Q: The target is a DUF4936 family protein: MRELFIYYRIEVAGAASALAAAQAFQQRLRDRHPGLTARLLRRPDDPTAHANDTQTWMEIYSFDDAGICAALQADIESEAAALATFMRGTRHTEVFVPCAS

The starting minibinder is: NDEEEKKDLAERLQRAMAYWGKRGGEELRKEAKKEKKKIAKMSAKEARKVRKRFKKLFAKEKLSKVDKAIAKGFLDVFERYIRVLERLEKKKN

Predicted starting complex, target first:
Amino acid sequence: MRELFIYYRIEVAGAASALAAAQAFQQRLRDRHPGLTARLLRRPDDPTAHANDTQTWMEIYSFDDAGICAALQADIESEAAALATFMRGTRHTEVFVPCAS
Amino acid sequence: NDEEEKKDLAERLQRAMAYWGKRGGEELRKEAKKEKKKIAKMSAKEARKVRKRFKKLFAKEKLSKVDKAIAKGFLDVFERYIRVLERLEKKKN
């Protein structure tokens, strides 16, 4: 049962628009893929940092019983292009499975 | 530095043009696919003309509220790219 953990940096100046875009594309993915769980999280702010011009976001995806297949992973990546201008750097994808099944 | 910023902004615009190449109406898709190939090599003058065309195309589209926000972000990043190109071109003079 493959799960996806995807993280990247979002520029703070565009974060509200990026959030709306991400919520919209995650809803489209849920509509196309019944059984998909899609979560969106961010790292808490560091109040000791000199500058907080980006936020680190994480998308987490799981699919009931079957896990995230290659076709669904590709659909997620296609949709994520909506974040392109808000994102600094690259989109990092990590795949995990349960330690026990 | 300006060369690193140019590279980053060009890559972000190129990825965003892939988005519009899939989701736009016919005219917007065609423009996005064409300019995606050229964005890294544009002059400041060319880039300003291209940005103006995208702005007109977005105004013609019946964009959702979310896509209007994405389009605004795209135009803002494009303006940043143009300003970086202008600085680099002045250094060559």

A: Every structure and binding change discussed here is a computed prediction, not an observation.

Q: Would you estimate that G73A+V77N, in the binder's fourth helix, improves, impairs or maintains binding?

A: It likely improves it. G73 only grazes target T85 and F86, whereas alanine's methyl rests against both. V77 leans on T85, while N77 hydrogen-bonds to its side chain and backbone. Either mutation could supply the gain, and both carry forward into the template, the best design so far.

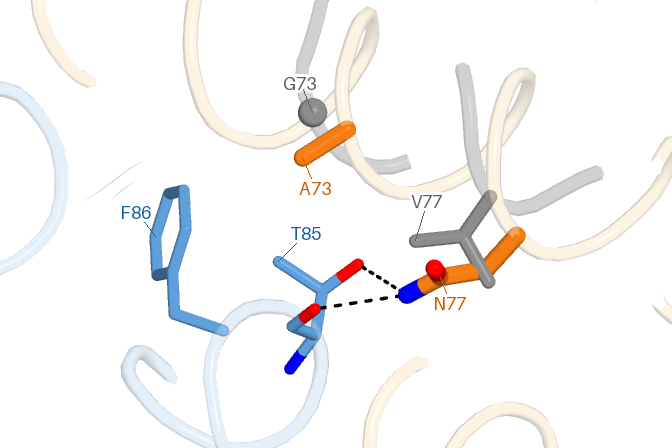
G73A+V77N beside target T85 and F86, with old side chains gray, new ones orange and target residues blue. In every panel, a dashed line is a polar contact in that particular model; some don't hold up in repeat predictions, and the text doesn't count them.

Q: Assume R12V is introduced in the first helix. Is binding predicted to drop?

A: Yes, it is predicted to drop sharply. R12 forms a salt bridge with target E11, lies against T85 and hydrogen-bonds to the M87 backbone. With valine, no reliable bound arrangement emerges, probably because it lacks the charge and reach. The template stays.

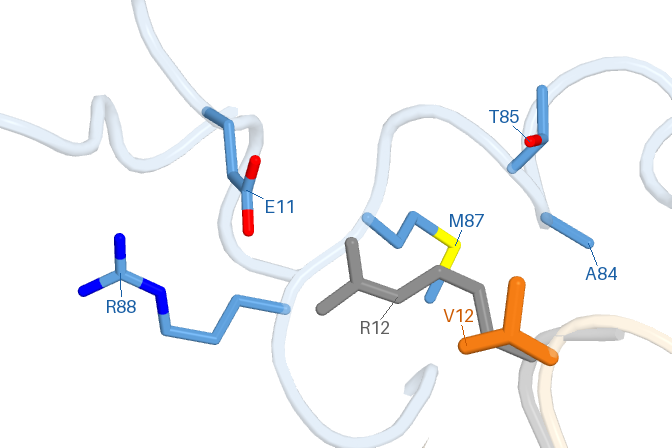
R12V with target E11, A84, T85, M87 and R88.

Q: Is the effect of I70L, in the fourth helix, on affinity positive, negative or null?

A: Strongly negative, by prediction. I70 nestles against target A21 and F86, and the leucine candidate cannot be placed with confidence. Both side chains are hydrophobic and equal in size, so shape seems to matter.

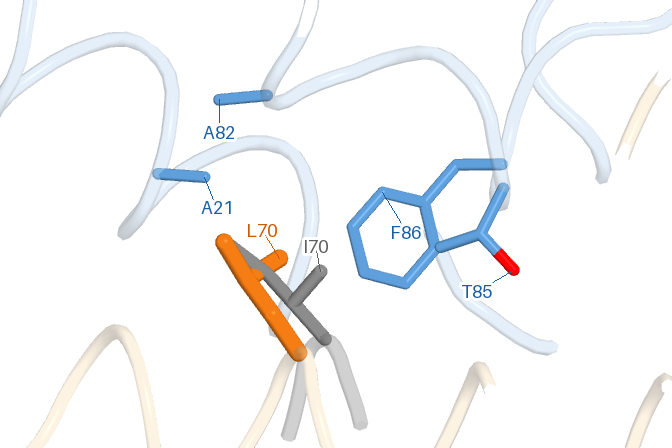
I70L with target A21, A82, T85 and F86.

Q: What does I70Y do to affinity?

A: It greatly lowers predicted affinity, again leaving the complex uncertain. A bulky ring may not fit where isoleucine meets target A21 and F86. I70 is kept.

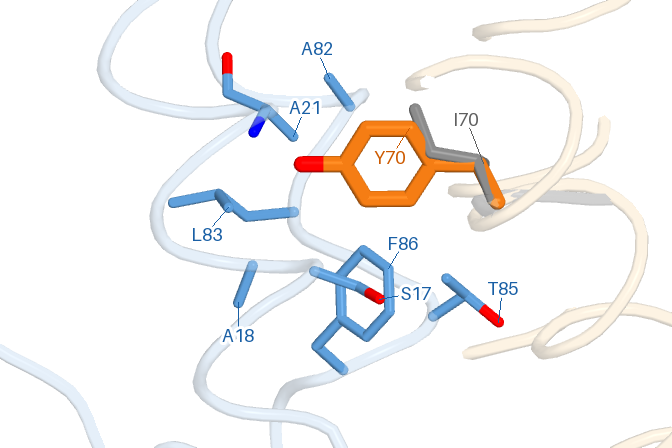
I70Y overlaid on the template's pose, with target S17, A18, A21, A82, L83, T85 and F86.

Q: Does R15W+Y19F, in the first helix, strengthen the binder's hold?

A: No, modelled binding gets much weaker. F19 keeps tyrosine's contacts with target A81 and A82. W15 spreads over target A80, A81, A84, M87 and R91, but the hydrogen bonds from binder R15 and D8 to the target's G89 backbone vanish. The added packing apparently cannot compensate, though Y19F may share the blame.

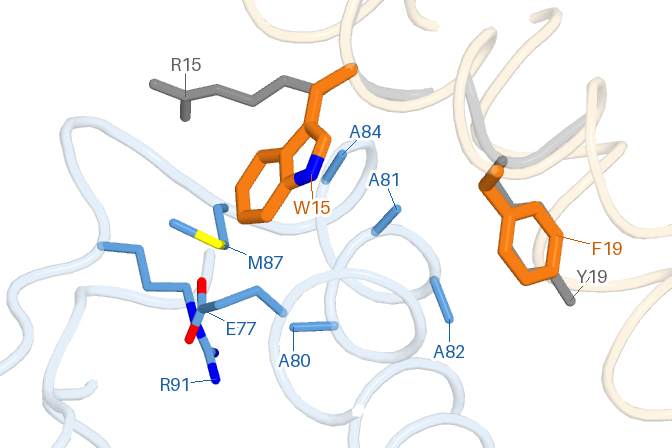
R15W+Y19F with target E77, A80, A81, A82, A84, M87 and R91.

Q: Should R15F alone improve, impair or maintain binding?

A: It likely impairs it severely. Phenylalanine contacts target A81 and A84 but cannot make arginine's hydrogen bond to G89. Both aromatic replacements give up that link to the target's loop, which suggests it matters. R15 remains.

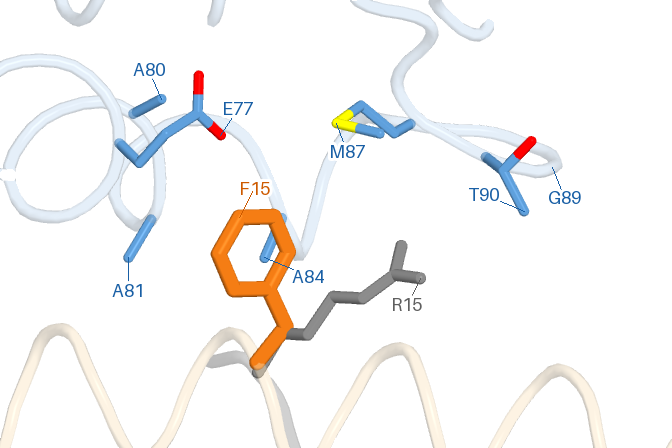
R15F with target E77, A80, A81, A84, M87, G89 and T90.

Q: Suppose R80K goes into the fourth helix. Is binding predicted to fall?

A: Yes, it is predicted to fall. R80 makes a salt bridge with target E11, which lysine hardly reaches. The charge is unchanged, so arginine's length and broad tip probably count.

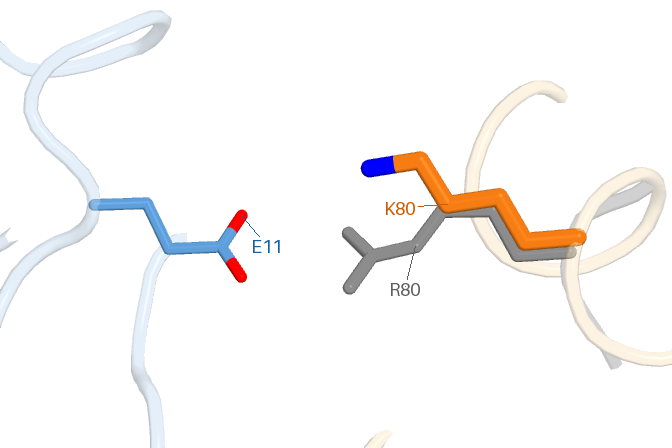
R80K with target E11.

Q: Is the effect of A16G+K22S, in the first helix, positive, negative or null?

A: The computed effect is very negative. A16 brushes target A84 and T85, and glycine only A84. S22 loses lysine's hydrogen bond to target S78, although binder R23 gains one to that residue's backbone. Binder I70 also leaves target A21. Glycine may loosen the helix, but the mutations' effects cannot be separated.

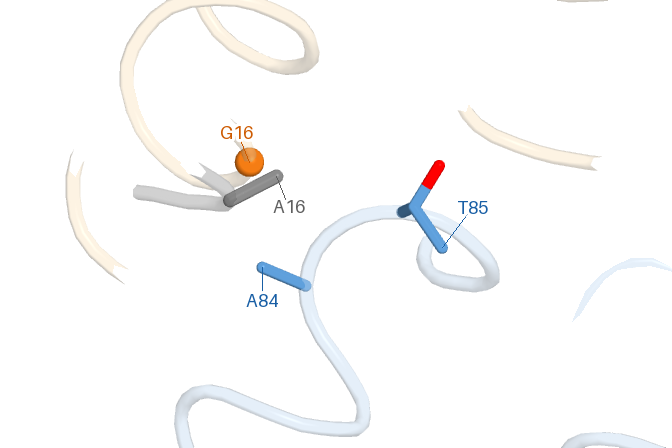
A16G with target A84 and T85.

Q: What does R12E do to affinity?

A: It lowers expected affinity drastically, and no convincing complex forms. Glutamate puts a negative charge where arginine pairs with target E11, plausibly turning attraction into repulsion.

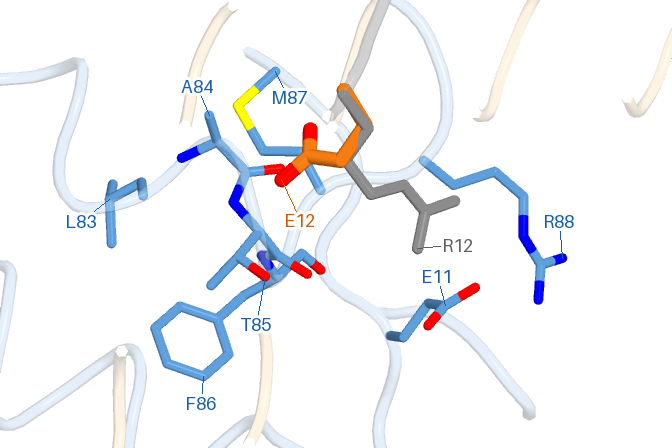
R12E overlaid on the template's pose, with target E11 and L83 through R88.

Q: Does A16N tighten the binder's grip?

A: No, predicted binding is far weaker. Like alanine, asparagine only skims target A84 and T85, and it adds a faint touch on A81. These contacts do not explain so large a loss.

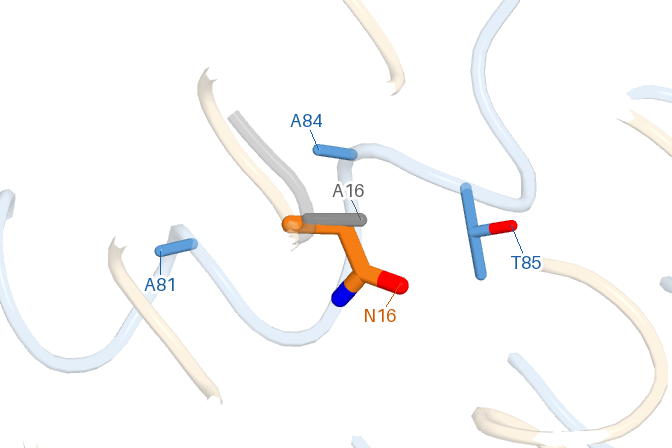
A16N with target A81, A84 and T85.

Q: Estimate whether F74Y, in the fourth helix, improves, impairs or maintains binding.

A: It likely maintains it. Either residue hydrogen-bonds to target T85 through its own backbone, so the extra hydroxyl seems to add little. The template keeps F74.

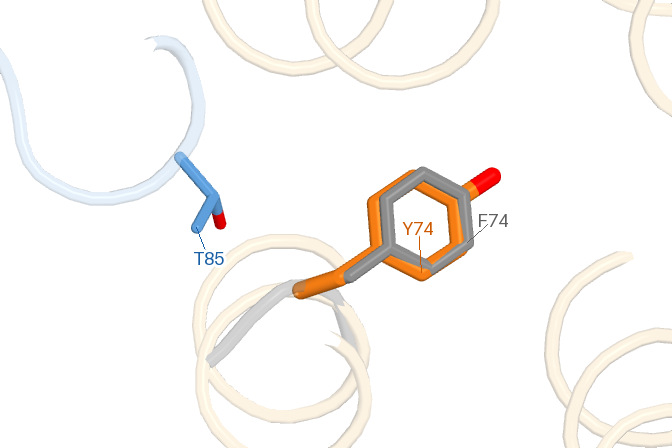
F74Y with target T85.

Q: Assume R23H+D76S is introduced. Is binding predicted to drop?

A: Yes, a drop is predicted. In the first helix, R23 sits near the like-charged target R28, while histidine makes only glancing contact with R28 and E79. Position 76, in the fourth helix, has no lasting target contact either way. The cause is unclear, since easing repulsion might be expected to help.

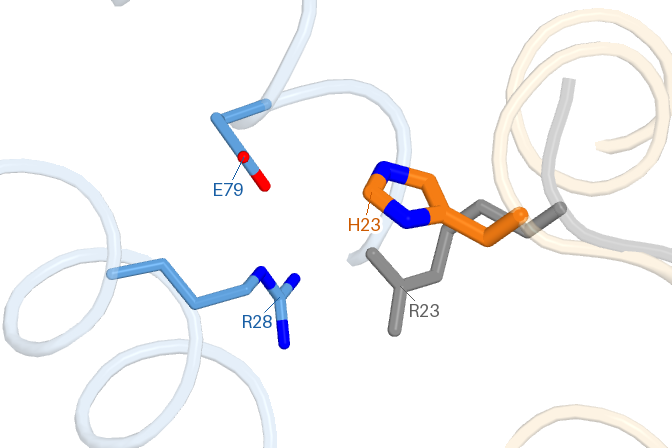
R23H with target R28 and E79.

Q: Is the effect of N77H+R80H positive, negative or null?

A: Negative, as modelled. H77 rests on target T85 without asparagine's hydrogen bonds, and H80 loses the salt bridge to E11. Binder D8 and R15 also release target G89. The lost polar links probably explain the decline, and the template still carries only G73A+V77N.

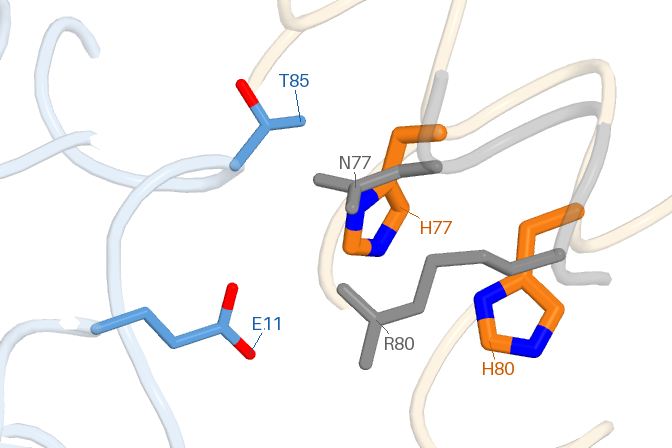
N77H+R80H with target E11 and T85.

Q: What does A69L, in the fourth helix, do to affinity?

A: It raises predicted affinity. Alanine scarcely reaches target S17 and F86, whereas the longer leucine settles against S17. Binder V66 gains contact with target A24, while binder A73 loses its hold on T85. Fuller packing along the target's helix seems to outweigh that loss, and A69L joins the template.

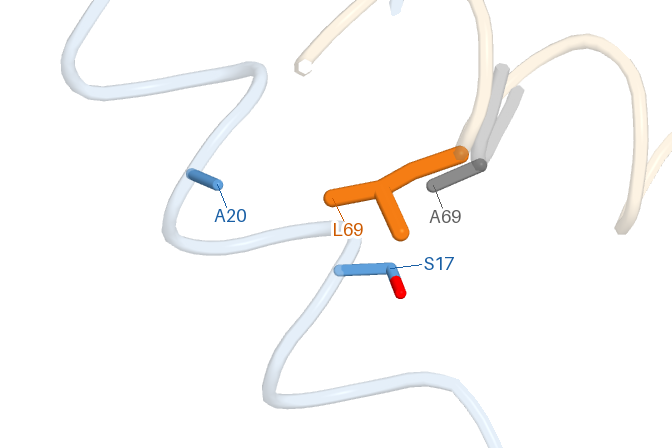
A69L with target S17 and A20.

Q: Does R23H+N77V strengthen binding?

A: No, computed binding stays roughly level. In this template R23 has a salt bridge to target E79, which histidine gives up along with the like-charge pairing with R28. V77 trades hydrogen bonds to target T85 for packing, as does binder F74. These exchanges may balance out, and the template is unchanged.

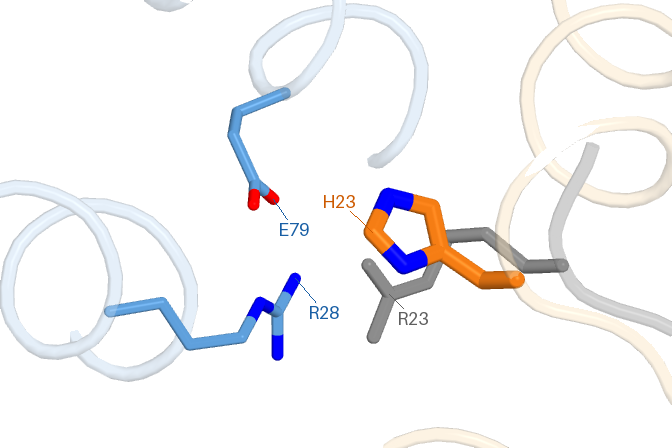
R23H beside target R28 and E79.

Q: Would D8E, in the first helix, improve, impair or maintain binding?

A: It likely improves it. Here D8 only brushes target R88 and G89. Glutamate lies against R88 and hydrogen-bonds to the G89 backbone, presumably because its extra methylene brings the loop within reach. D8E enters the template.

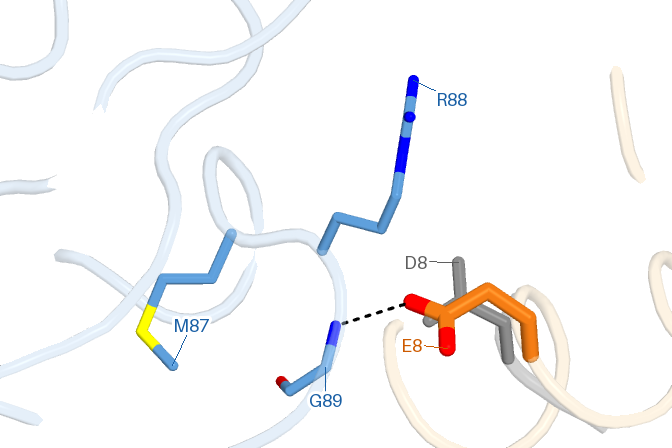
D8E with target M87, R88 and G89.

Q: Suppose R12L+Y19D is introduced. Is binding predicted to drop?

A: Yes, a steep drop is predicted, with no dependable placement on the target. Leucine cannot reproduce arginine's polar links to target E11 and M87, and a charged aspartate seems ill suited to target A81 and A82, which Y19 covers. The other R12 replacements suggest that losing arginine could suffice.

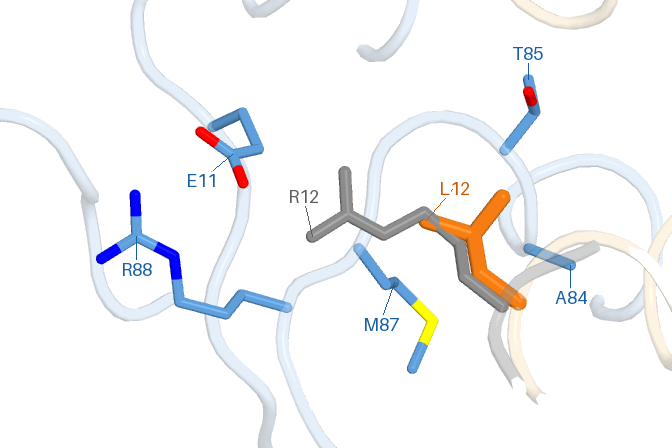
R12L with target E11, A84, T85, M87 and R88.

Q: Which design comes out best overall?

A: The one carrying D8E+A69L+G73A+V77N, predicted to bind far better than the start, with a confidently modelled interface. Its sequence is: NDEEEKKELAERLQRAMAYWGKRGGEELRKEAKKEKKKIAKMSAKEARKVRKRFKKLFAKEKLSKVDKLIAKAFLDNFERYIRVLERLEKKKN

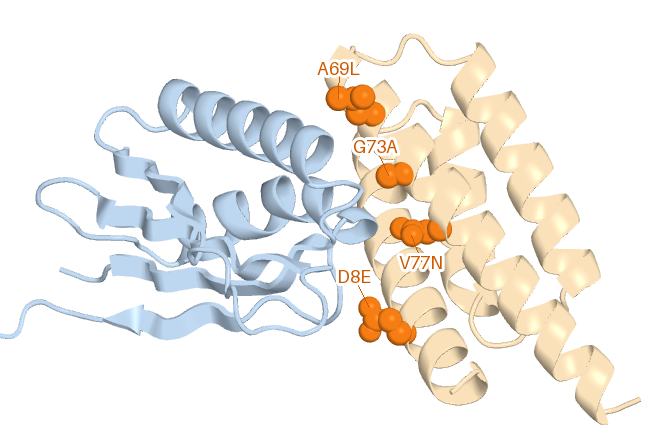
The final complex, with the target pale blue, the binder pale orange and side chains that differ from the start as orange spheres.

Q: What does this target want from a binder?

A: The predictions favor long polar side chains facing target E11 and the loop from M87 to G89. Binder R12 and R80 pair with E11, while E8, R12 and R15 hydrogen-bond to the loop's backbone.

Against the target's helices, they favor well-fitted hydrophobic groups: isoleucine at binder position 70 and leucine at 69, alongside A16, Y19 and V66, though the last two are never varied alone. Binder A73 and N77 help as a pair around target T85 and F86, but asparagine may not be essential. Position 74 accepts phenylalanine or tyrosine.

They argue against replacing binder R12, putting aromatics at 15 or asparagine at 16, shortening R80, and reshaping I70, even to leucine.